Substitutions in a nanobody against an Acetobacterium GGDEF domain-containing protein

Target, a GGDEF domain-containing protein from Acetobacterium: MDDLLENEYRRSNRTDLPFAVILLDVDQFKWVNDHFDHQAGDAILVELAKILRSSIRATDSVGRWGGEEFLIILPDTDETGAMNFAEKLRMRICEAHFEKPEHITASLGVTVYRGDCQLETIITRADHAMYAAKKAGRNQVHRI

Starting nanobody, numbered sequentially along the chain: EVQLVESGGGLVQAGGSLRLSCVASGINVGSTMMAWYRQPPGNERDWVATIVGSITKYADSVKGRFTVSRDNAKNTLYLQMNSLEPEDTATYYCWDQKNGIWGQGTLVTVSS

Folding the sequences together gives this model.
């Protein structure tokens, strides 16, 4: 039973060290597919995956979590560290050069587990934070 | 050395079922975020499903028909595919996103 997320949850409860979960959604991705084509949208996701993989530490995890969503897990990371990482990542995406369109932004939701909820709730909190970032105007990071 | 080997593909009639396996070595399938992708003929690879711990997420096109699961003792990831449609025809890959490792793929052909 060495499951990634469950291991972080148990380790956090044992050590009182927090871990962070980030959900990332590509802004206006449907518009890209509608105005260019699905190949353009696919190319964006490929480039984004490369940016994400080059941005994480060896102990971190990243994975596709939807059509244009990605999940990131940062072990041993508090609120300040998580927000700094997320903002740096947002800027890297914003500043990166894509093909069609040349510039893309993302909205990110951050939550930090501190023994304050059940395991199943952690990803839901990150999702709510990401939705708040989108409602607030996109291209930003929110934490709950 | 990380290695992923898919199997279980084949020819199946529309409405039928297949179960794909992905046997891993060099990593523990439970300790990383694992995913299934598929590549339809002449197209790019499309995301199908992700599993992290006990939590799963599916592409809309397969939700309710496909189920990803894992057997940690066998270090194996599974994709159960039900109610198959011709549009599901593709080479299916398992993917270790952190290490950037693909398997060789297993071909699924769904006939009308």
């Amino acid at each position: 039973m060495d499951d990634l997320l469950e291991n972080e949850y148990r380790r956090s409860n044992r050590t009182d060290l927090p871990f962070a979960v980030i959900l990332l959604d590509v802004d206006q991705f449907k518009w890209v597919n509608d105005h260019f084509d699905h190949q353009a949208g696919d190319a964006i996701l490929v480039e984004l995956a490369k940016i994400l993989r080059s941005s994480i530490r060896a102990t971190d995890s990243v994975g596709r979590w939807g059509g244009e969503e990605f999940l990131i897990i940062l072990p041993d990371t508090d609120e300040t560290g998580a927000m700094n990482f997320a903002e740096k990542l947002r800027m890297r995406i914003c500043e990166a050069h894509f093909e069609k369109p040349e510039h893309i932004t993302a909205s990110l939701g951050v939550t930090v587990y501190r023994g304050d909820c059940q395991l199943e709730t952690i990803i839901t909190r990150a999702d709510h934070a990401m939705y708040a970032a989108k409602k607030a105007g996109r291209n930003q990071v929110h934490r709950i | 050395e990380v290695q992923l080997v898919e199997s279980g593909g084949g020819l199946v009639q529309a409405g039928g079922s297949l179960r794909l396996s992905c046997v891993a070595s060099g990593i523990n399938v439970g300790s990383t975020m694992m995913a299934w992708y598929r590549q339809p003929p002449g197209n790019e690879r499309d995301w199908v499903a992700t599993i992290v711990g006990s939590i799963t997420k599916y592409a809309d096109s397969v939700k309710g028909r496909f189920t990803v699961s894992r057997d940690n003792a066998k270090n194996t990831l599974y994709l159960q595919m039900n109610s198959l449609e011709p549009e599901d025809t593709a080479t299916y890959y398992c993917w270790d996103q952190k290490n950037g490792i693909w398997g060789q793929g297993t071909l699924v052909t769904v006939s009308s």

Every structure and binding effect described here was computed, not measured.

Step 1. The binder received p.Gly30Ile and p.Ser31Gly in CDR1 and p.Val52Ala in CDR2, and computed binding went down sharply. In the starting design, Gly30 had formed a backbone-to-backbone hydrogen bond with target Leu4, Ser31 had grazed target Asp2 and Leu4, and Val52 had rested against target Leu4 and Trp65. The variant could not be placed reliably. Crowding at position 30 or lost packing at 52 might have been responsible. The starting design remained the parent.

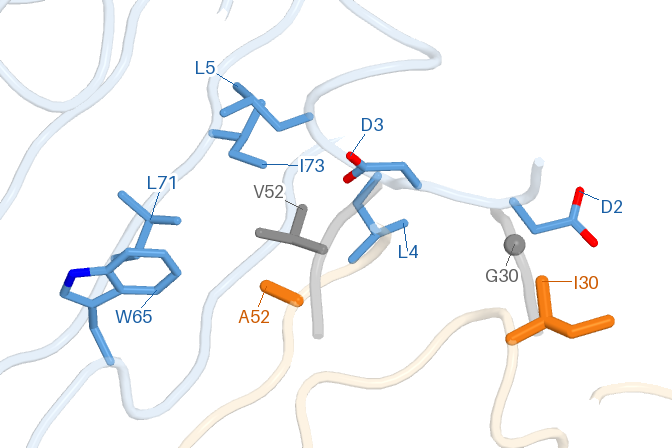
Binder substitutions p.Val52Ala and p.Gly30Ile, with old side chains in gray, new ones in orange and target residues, including Leu4 and Trp65, in blue. Throughout, dashed lines are the polar contacts of just the one model drawn; the text counts only contacts that most of the models share.

Step 2. The CDR2 substitution p.Gly53Glu was far inferior by the score and was dropped. Gly53 had only brushed target Asp3, and the variant had no dependable pose. A glutamate could have been repelled by that acidic stretch of the target, or the loop may have needed glycine's backbone freedom.

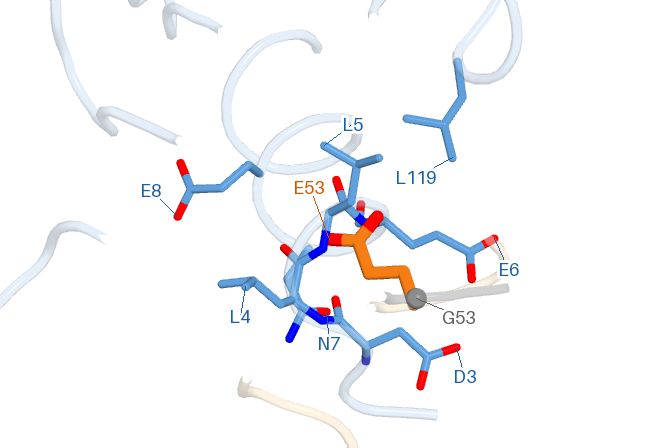
The p.Gly53Glu variant laid onto the parent's pose, near target Asp3, Glu6 and Glu8.

Step 3. With p.Gly30Thr, p.Ser31Glu and p.Thr32Glu in CDR1, computed binding fell steeply, so the parent stayed. The binder's Gly30 had bonded to the backbone of target Leu4, while Ser31 and Thr32 had made only glancing contacts. No convincing complex emerged. Placing two carboxylates near target Asp2 and Asp3 was plausibly unfavorable, although replacing the glycine could also have mattered.

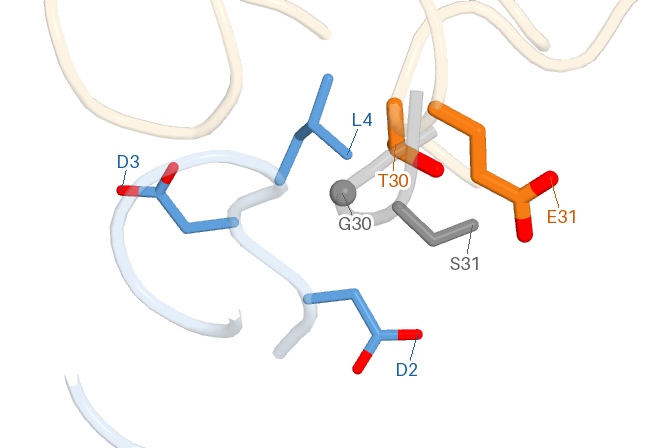
Substitutions p.Gly30Thr and p.Ser31Glu beside target Asp2, Asp3 and Leu4.

Step 4. The combination of p.Ser31Arg in CDR1, p.Lys57Arg in CDR2 and p.Gln97Leu in CDR3 was expected to help, and it became the parent. Arg31 turned a marginal contact into a salt bridge with target Asp2. Arg57 kept the lysine's packing against target Trp65 and its salt bridge to Glu69, but lost the hydrogen bond to the Trp65 backbone. Where Gln97 had met target Val62 and Gly63, Leu97 also reached Ala49 and Phe70, a nonpolar patch suited to leucine. No single substitution could be credited from this comparison.

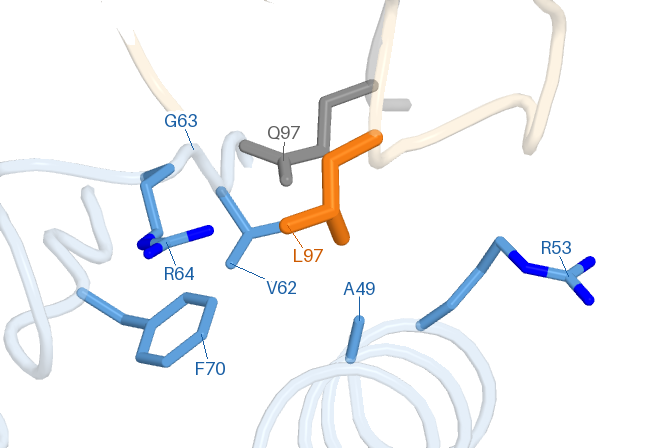
Substitution p.Gln97Leu among target Ala49, Val62, Gly63 and Phe70.

Step 5. In CDR1, p.Arg31Asn left computed binding about where it was. The salt bridge to target Asp2 gave way to a hydrogen bond with target Asn7. One polar contact could apparently stand in for another here, so the positive charge did not seem essential. The parent kept Arg31.

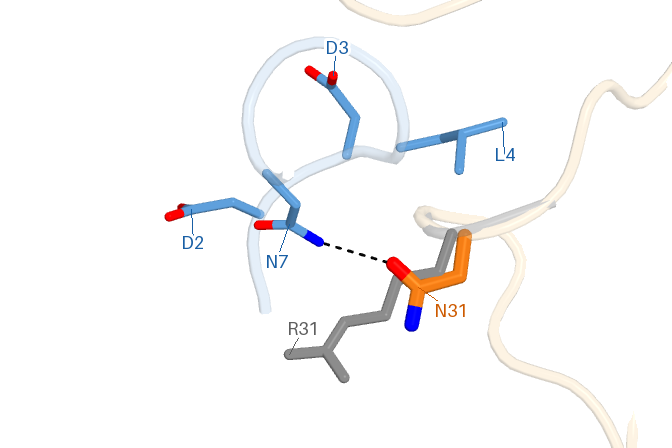
Substitution p.Arg31Asn with target Asp2, Asp3, Leu4 and Asn7.

Step 6. Together, p.Arg31Leu in CDR1, p.Arg57Lys in CDR2 and p.Lys98Leu in CDR3 were expected to hurt badly and were discarded. The variant's position on the target was uncertain. In the parent, Arg31 had paired with target Asp2, and Lys98 had lain against target Ile56 while hydrogen bonding to the backbone of Ala58 and Asp60. Leucine side chains can make none of those polar contacts. Lys57 had already paired with target Glu69 in the starting design, making it the less likely cause.

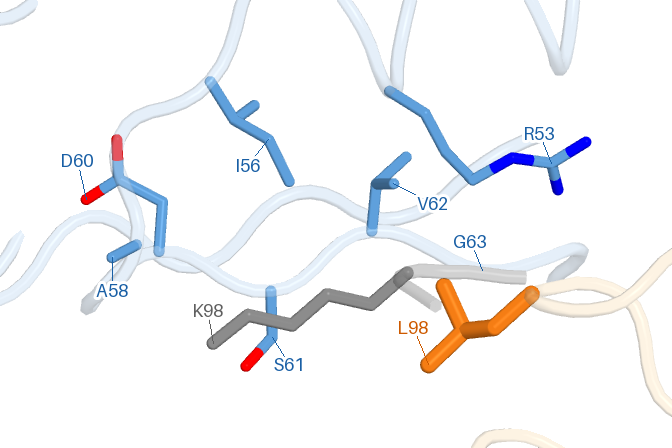
Substitution p.Lys98Leu near target Ile56, Ala58 and Asp60.

Step 7. A variant carrying p.Gly53Asp and p.Arg57Tyr in CDR2 and p.Leu97Ile in CDR3 was much inferior by the score. It gave no trustworthy pose, leaving several possible explanations. Asp53 would put negative charge near target Asp3, Tyr57 could not keep the salt bridge to target Glu69, and Ile97, which branches closer to the backbone than leucine, might fit less well against target Val62 and Phe70. None was carried forward.

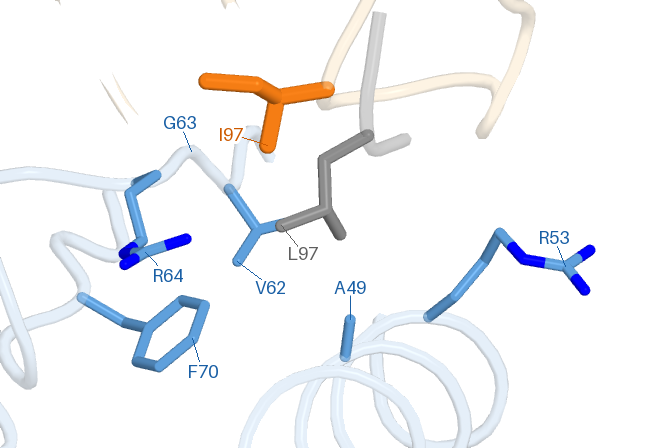
Substitution p.Leu97Ile, with the variant laid onto the parent's pose beside target Ala49, Val62 and Phe70.

Step 8. After p.Met33Ile in CDR1, computed binding went up. Ile33 covered target Ser61, Val62, Gly63, Leu71 and Ile73 as methionine had, giving up only Leu4. Elsewhere, the binder's Thr50 regained packing against target Trp65, and its Asn72 regained a hydrogen bond to target Asp3. Since position 33 gained no partners, the benefit may have come from a less flexible side chain filling the same site, or from those adjustments around it. This design became the parent.

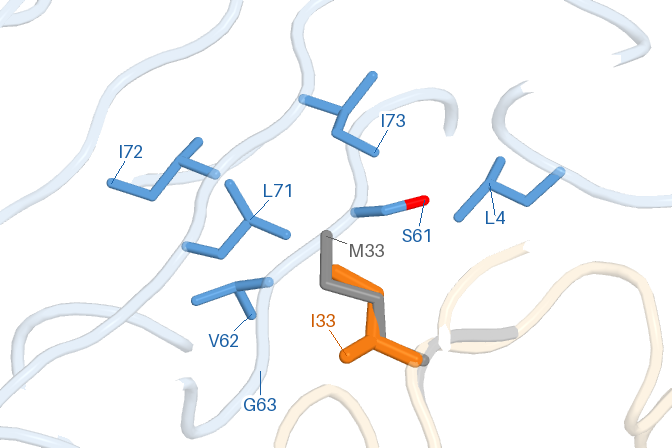
Substitution p.Met33Ile against target Ser61, Val62, Gly63, Leu71 and Ile73.

Step 9. The pair p.Thr32Asn in CDR1 and p.Thr50Ser in CDR2 was superior by the score, and both were kept. Their own contacts did not explain why: Asn32 still only skimmed target Leu4, and Ser50 retained the hydrogen bond to the backbone of target Arg64 and the packing against Trp65. The binder may have settled a little differently, because its Ile33 now reached target Trp65 and its framework Glu44 met target His38.

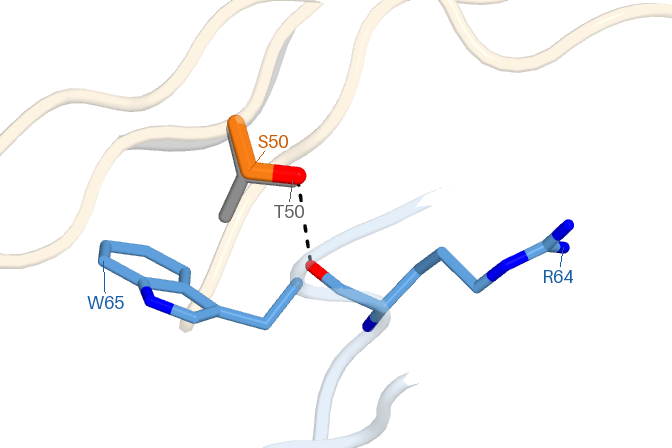
Substitution p.Thr50Ser next to target Arg64 and Trp65.

Step 10. Combining p.Ser50Thr in CDR2 with p.Lys98Val in CDR3 sent computed binding far down. Thr50 made the same contacts as serine, but Val98 lost the lysine's hydrogen bonds to the backbone of target Ala58 and Asp60 and scarcely reached Arg53, Ile56 and Val62. The binder's Ile33, Val52 and Trp95 also lost some packing. Threonine had been tolerated in earlier parents, so losing the long, hydrogen-donating lysine was the likelier main cause, though it was not tested alone. The parent was retained.

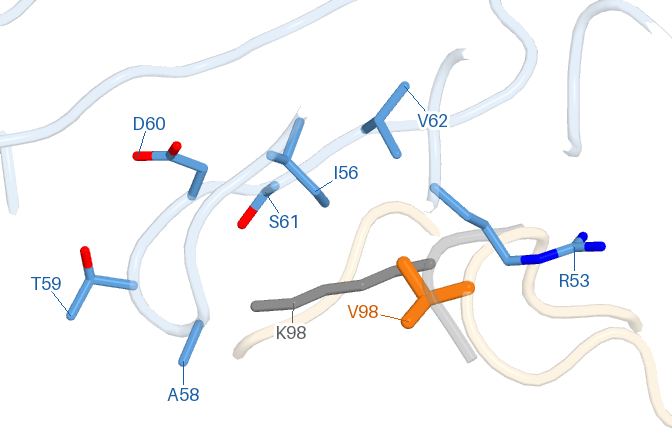
Substitution p.Lys98Val with target Arg53, Ile56, Ala58 and Asp60.

Step 11. The substitutions p.Ile33Thr in CDR1 and p.Lys98Tyr in CDR3 were expected to hurt severely, and neither was adopted. No reliable complex was predicted. Threonine would bring a hydroxyl to the largely nonpolar target surface around Val62, Trp65 and Leu71 that Ile33 had covered. A rigid tyrosine ring would probably struggle to reproduce the bonds from Lys98 to the target's backbone.

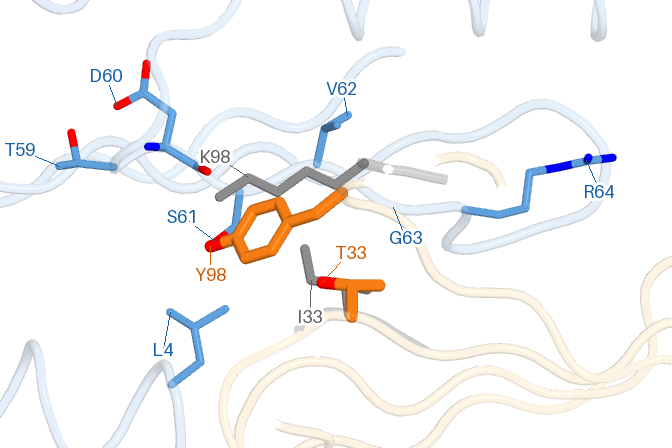
The variant with p.Ile33Thr and p.Lys98Tyr laid onto the parent's pose, along target Asp60, Ser61, Val62 and Gly63.

Step 12. On its own, p.Ile33Val in CDR1 lowered computed binding greatly. Isoleucine had spanned target Ser61, Val62, Gly63, Trp65 and Leu71, whereas valine only grazed Trp65. The binder's Leu97 also lost a backbone hydrogen bond to target Arg53. Valine is just one carbon smaller, which suggested that this site required reach as well as a nonpolar side chain. Ile33 stayed.

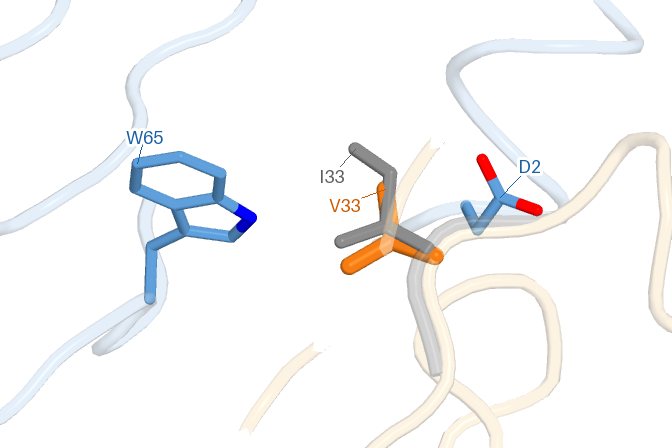
Substitution p.Ile33Val, with the parent laid onto the new pose near target Asp2 and Trp65.

Step 13. With p.Asn32Leu in CDR1 and p.Arg57Lys in CDR2, the design was roughly level with the parent by the score and did not replace it. Leu32 remained at the fringe of target Leu4. Lys57 reproduced what arginine did in this parent, lying against target Trp65, hydrogen bonding to its backbone and pairing with Glu69. Either long, positively charged side chain appeared to serve.

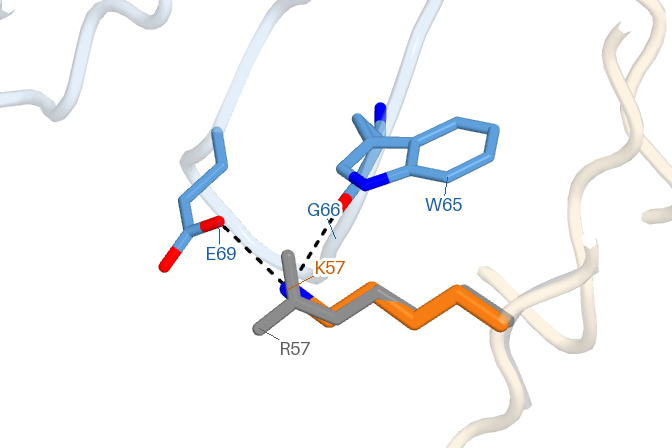
Substitution p.Arg57Lys beside target Trp65, Gly66 and Glu69.

Step 14. In CDR3, p.Leu97Asn was expected to hurt greatly. Leucine had contacted target Ala49, Val62, Gly63 and Phe70 and made a backbone hydrogen bond to Arg53; asparagine kept only the Val62 contact. The two side chains are similar in shape, so the result suggested that a polar amide was a poor match for this hydrophobic patch. The parent kept Leu97.

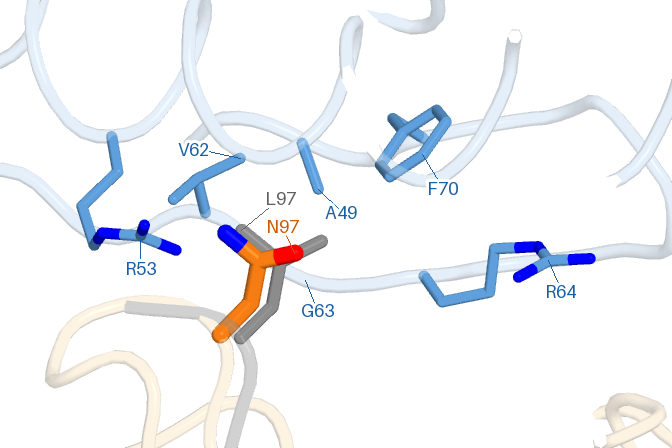
Substitution p.Leu97Asn among target Ala49, Arg53, Val62 and Phe70.

Step 15. When p.Gly30Ala and p.Asn32Leu in CDR1 were joined by p.Val52Asp in CDR2, computed binding dropped far below that of the parent, which was kept. The variant had no credible placement. Val52 had nestled against target Leu4, Leu5 and Trp65, where burying a carboxylate would probably be costly. Ala30 might also have disturbed the backbone bond to target Leu4. Leu32, tolerated in step 13, was a weaker suspect.

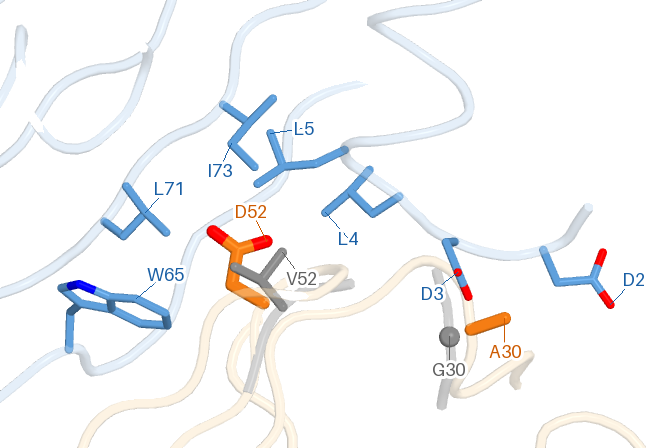
Substitutions p.Val52Asp and p.Gly30Ala, with the variant laid onto the parent's pose near target Leu4, Leu5 and Trp65.

Step 16. The set of p.Ser50Thr and p.Ile55Val in CDR2 and p.Leu97Ser in CDR3 was far inferior by the score and was set aside. Thr50 preserved the serine's contacts, and Val55 kept target Trp65 and Ile123 while adding Leu119. Ser97 still met target Arg53 and Phe70 and gained a hydrogen bond to the Arg64 backbone, but lost Ala49, Val62 and Gly63. Read alongside step 14, this suggested that a new hydrogen bond did not repay the lost nonpolar packing, although the other substitutions may have contributed.

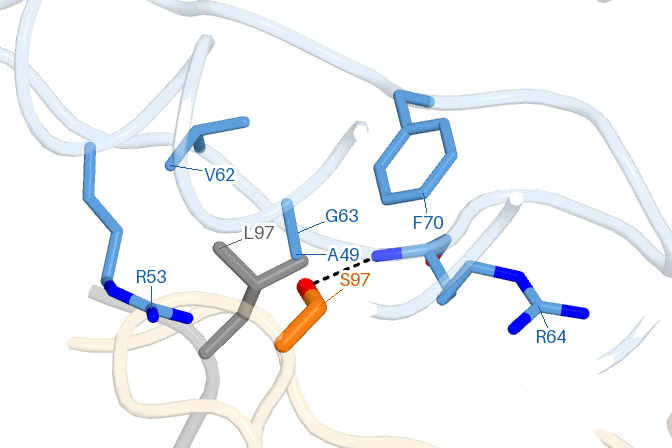
Substitution p.Leu97Ser with target Ala49, Arg53, Arg64 and Phe70.

Step 17. Made alone, p.Ile33Thr in CDR1 drove computed binding steeply down and was not kept. The isoleucine's broad contact with target Ser61, Val62, Gly63, Trp65 and Leu71 gave way to an uncertain pose. This substitution was therefore enough for a large predicted loss without the Tyr98 that accompanied it in step 11. Like valine, threonine was probably too short, with polarity a possible further burden.

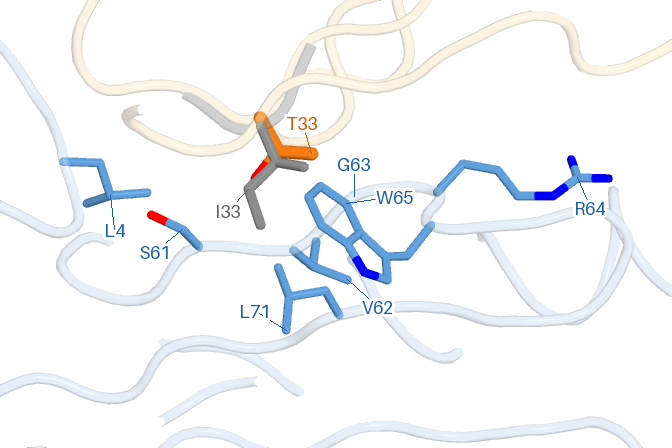
The p.Ile33Thr variant laid onto the parent's pose, near target Val62, Gly63, Trp65 and Leu71.

Step 18. The CDR3 substitution p.Asn99Arg was expected neither to help nor to hurt appreciably. Both side chains made only slight contact with target Arg53, so position 99 probably lay too far toward the edge for the added charge to matter. The binder's Glu44 and Trp95 lost contacts with target His38 and Ala49, respectively, at no evident cost. The parent was unchanged.

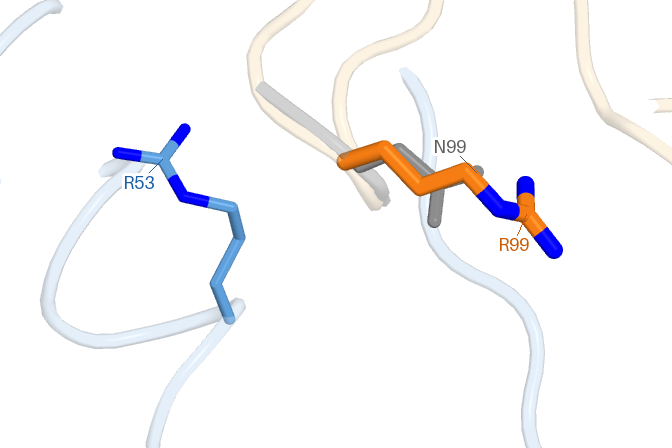
Substitution p.Asn99Arg near target Arg53.

The best design overall was the parent established in step 9. It carried p.Ser31Arg, p.Thr32Asn, p.Met33Ile, p.Thr50Ser, p.Lys57Arg and p.Gln97Leu, was far superior to the starting nanobody by the score, and had a confidently predicted interface.

Final nanobody: EVQLVESGGGLVQAGGSLRLSCVASGINVGRNIMAWYRQPPGNERDWVASIVGSITRYADSVKGRFTVSRDNAKNTLYLQMNSLEPEDTATYYCWDLKNGIWGQGTLVTVSS

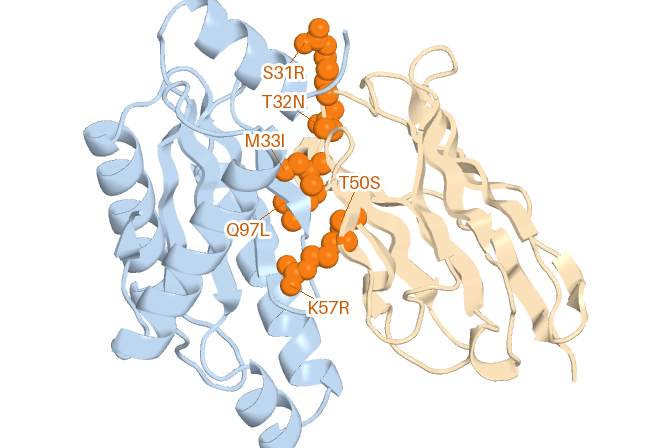
The whole final complex, with the target in pale blue, the binder in pale orange and the side chains that differ from the start as orange spheres.

Against this target, the predictions favored well-fitted nonpolar side chains at two binder positions above all: isoleucine at 33, against target Val62, Gly63, Trp65 and Leu71, and leucine at 97, against target Ala49, Val62 and Phe70. Around target Trp65, the favored design placed its Trp47, Ser50, Val52 and Ile55, while its framework Tyr37 and CDR3 Trp95 met target Arg64.

Among polar contacts, the predictions favored arginine or lysine at binder position 57 to pair with target Glu69, and accepted arginine or asparagine at 31. They also supported keeping the binder's Lys98 and Gly30 for their hydrogen bonds to the target's backbone, although these, like Val52, were changed only in combinations. Binder positions 32 and 99 had some room for variation.

The predictions disfavored valine or threonine at binder position 33, small polar side chains at 97, and acidic residues facing the target's Asp2 to Leu5 stretch, most clearly in place of the binder's Gly53.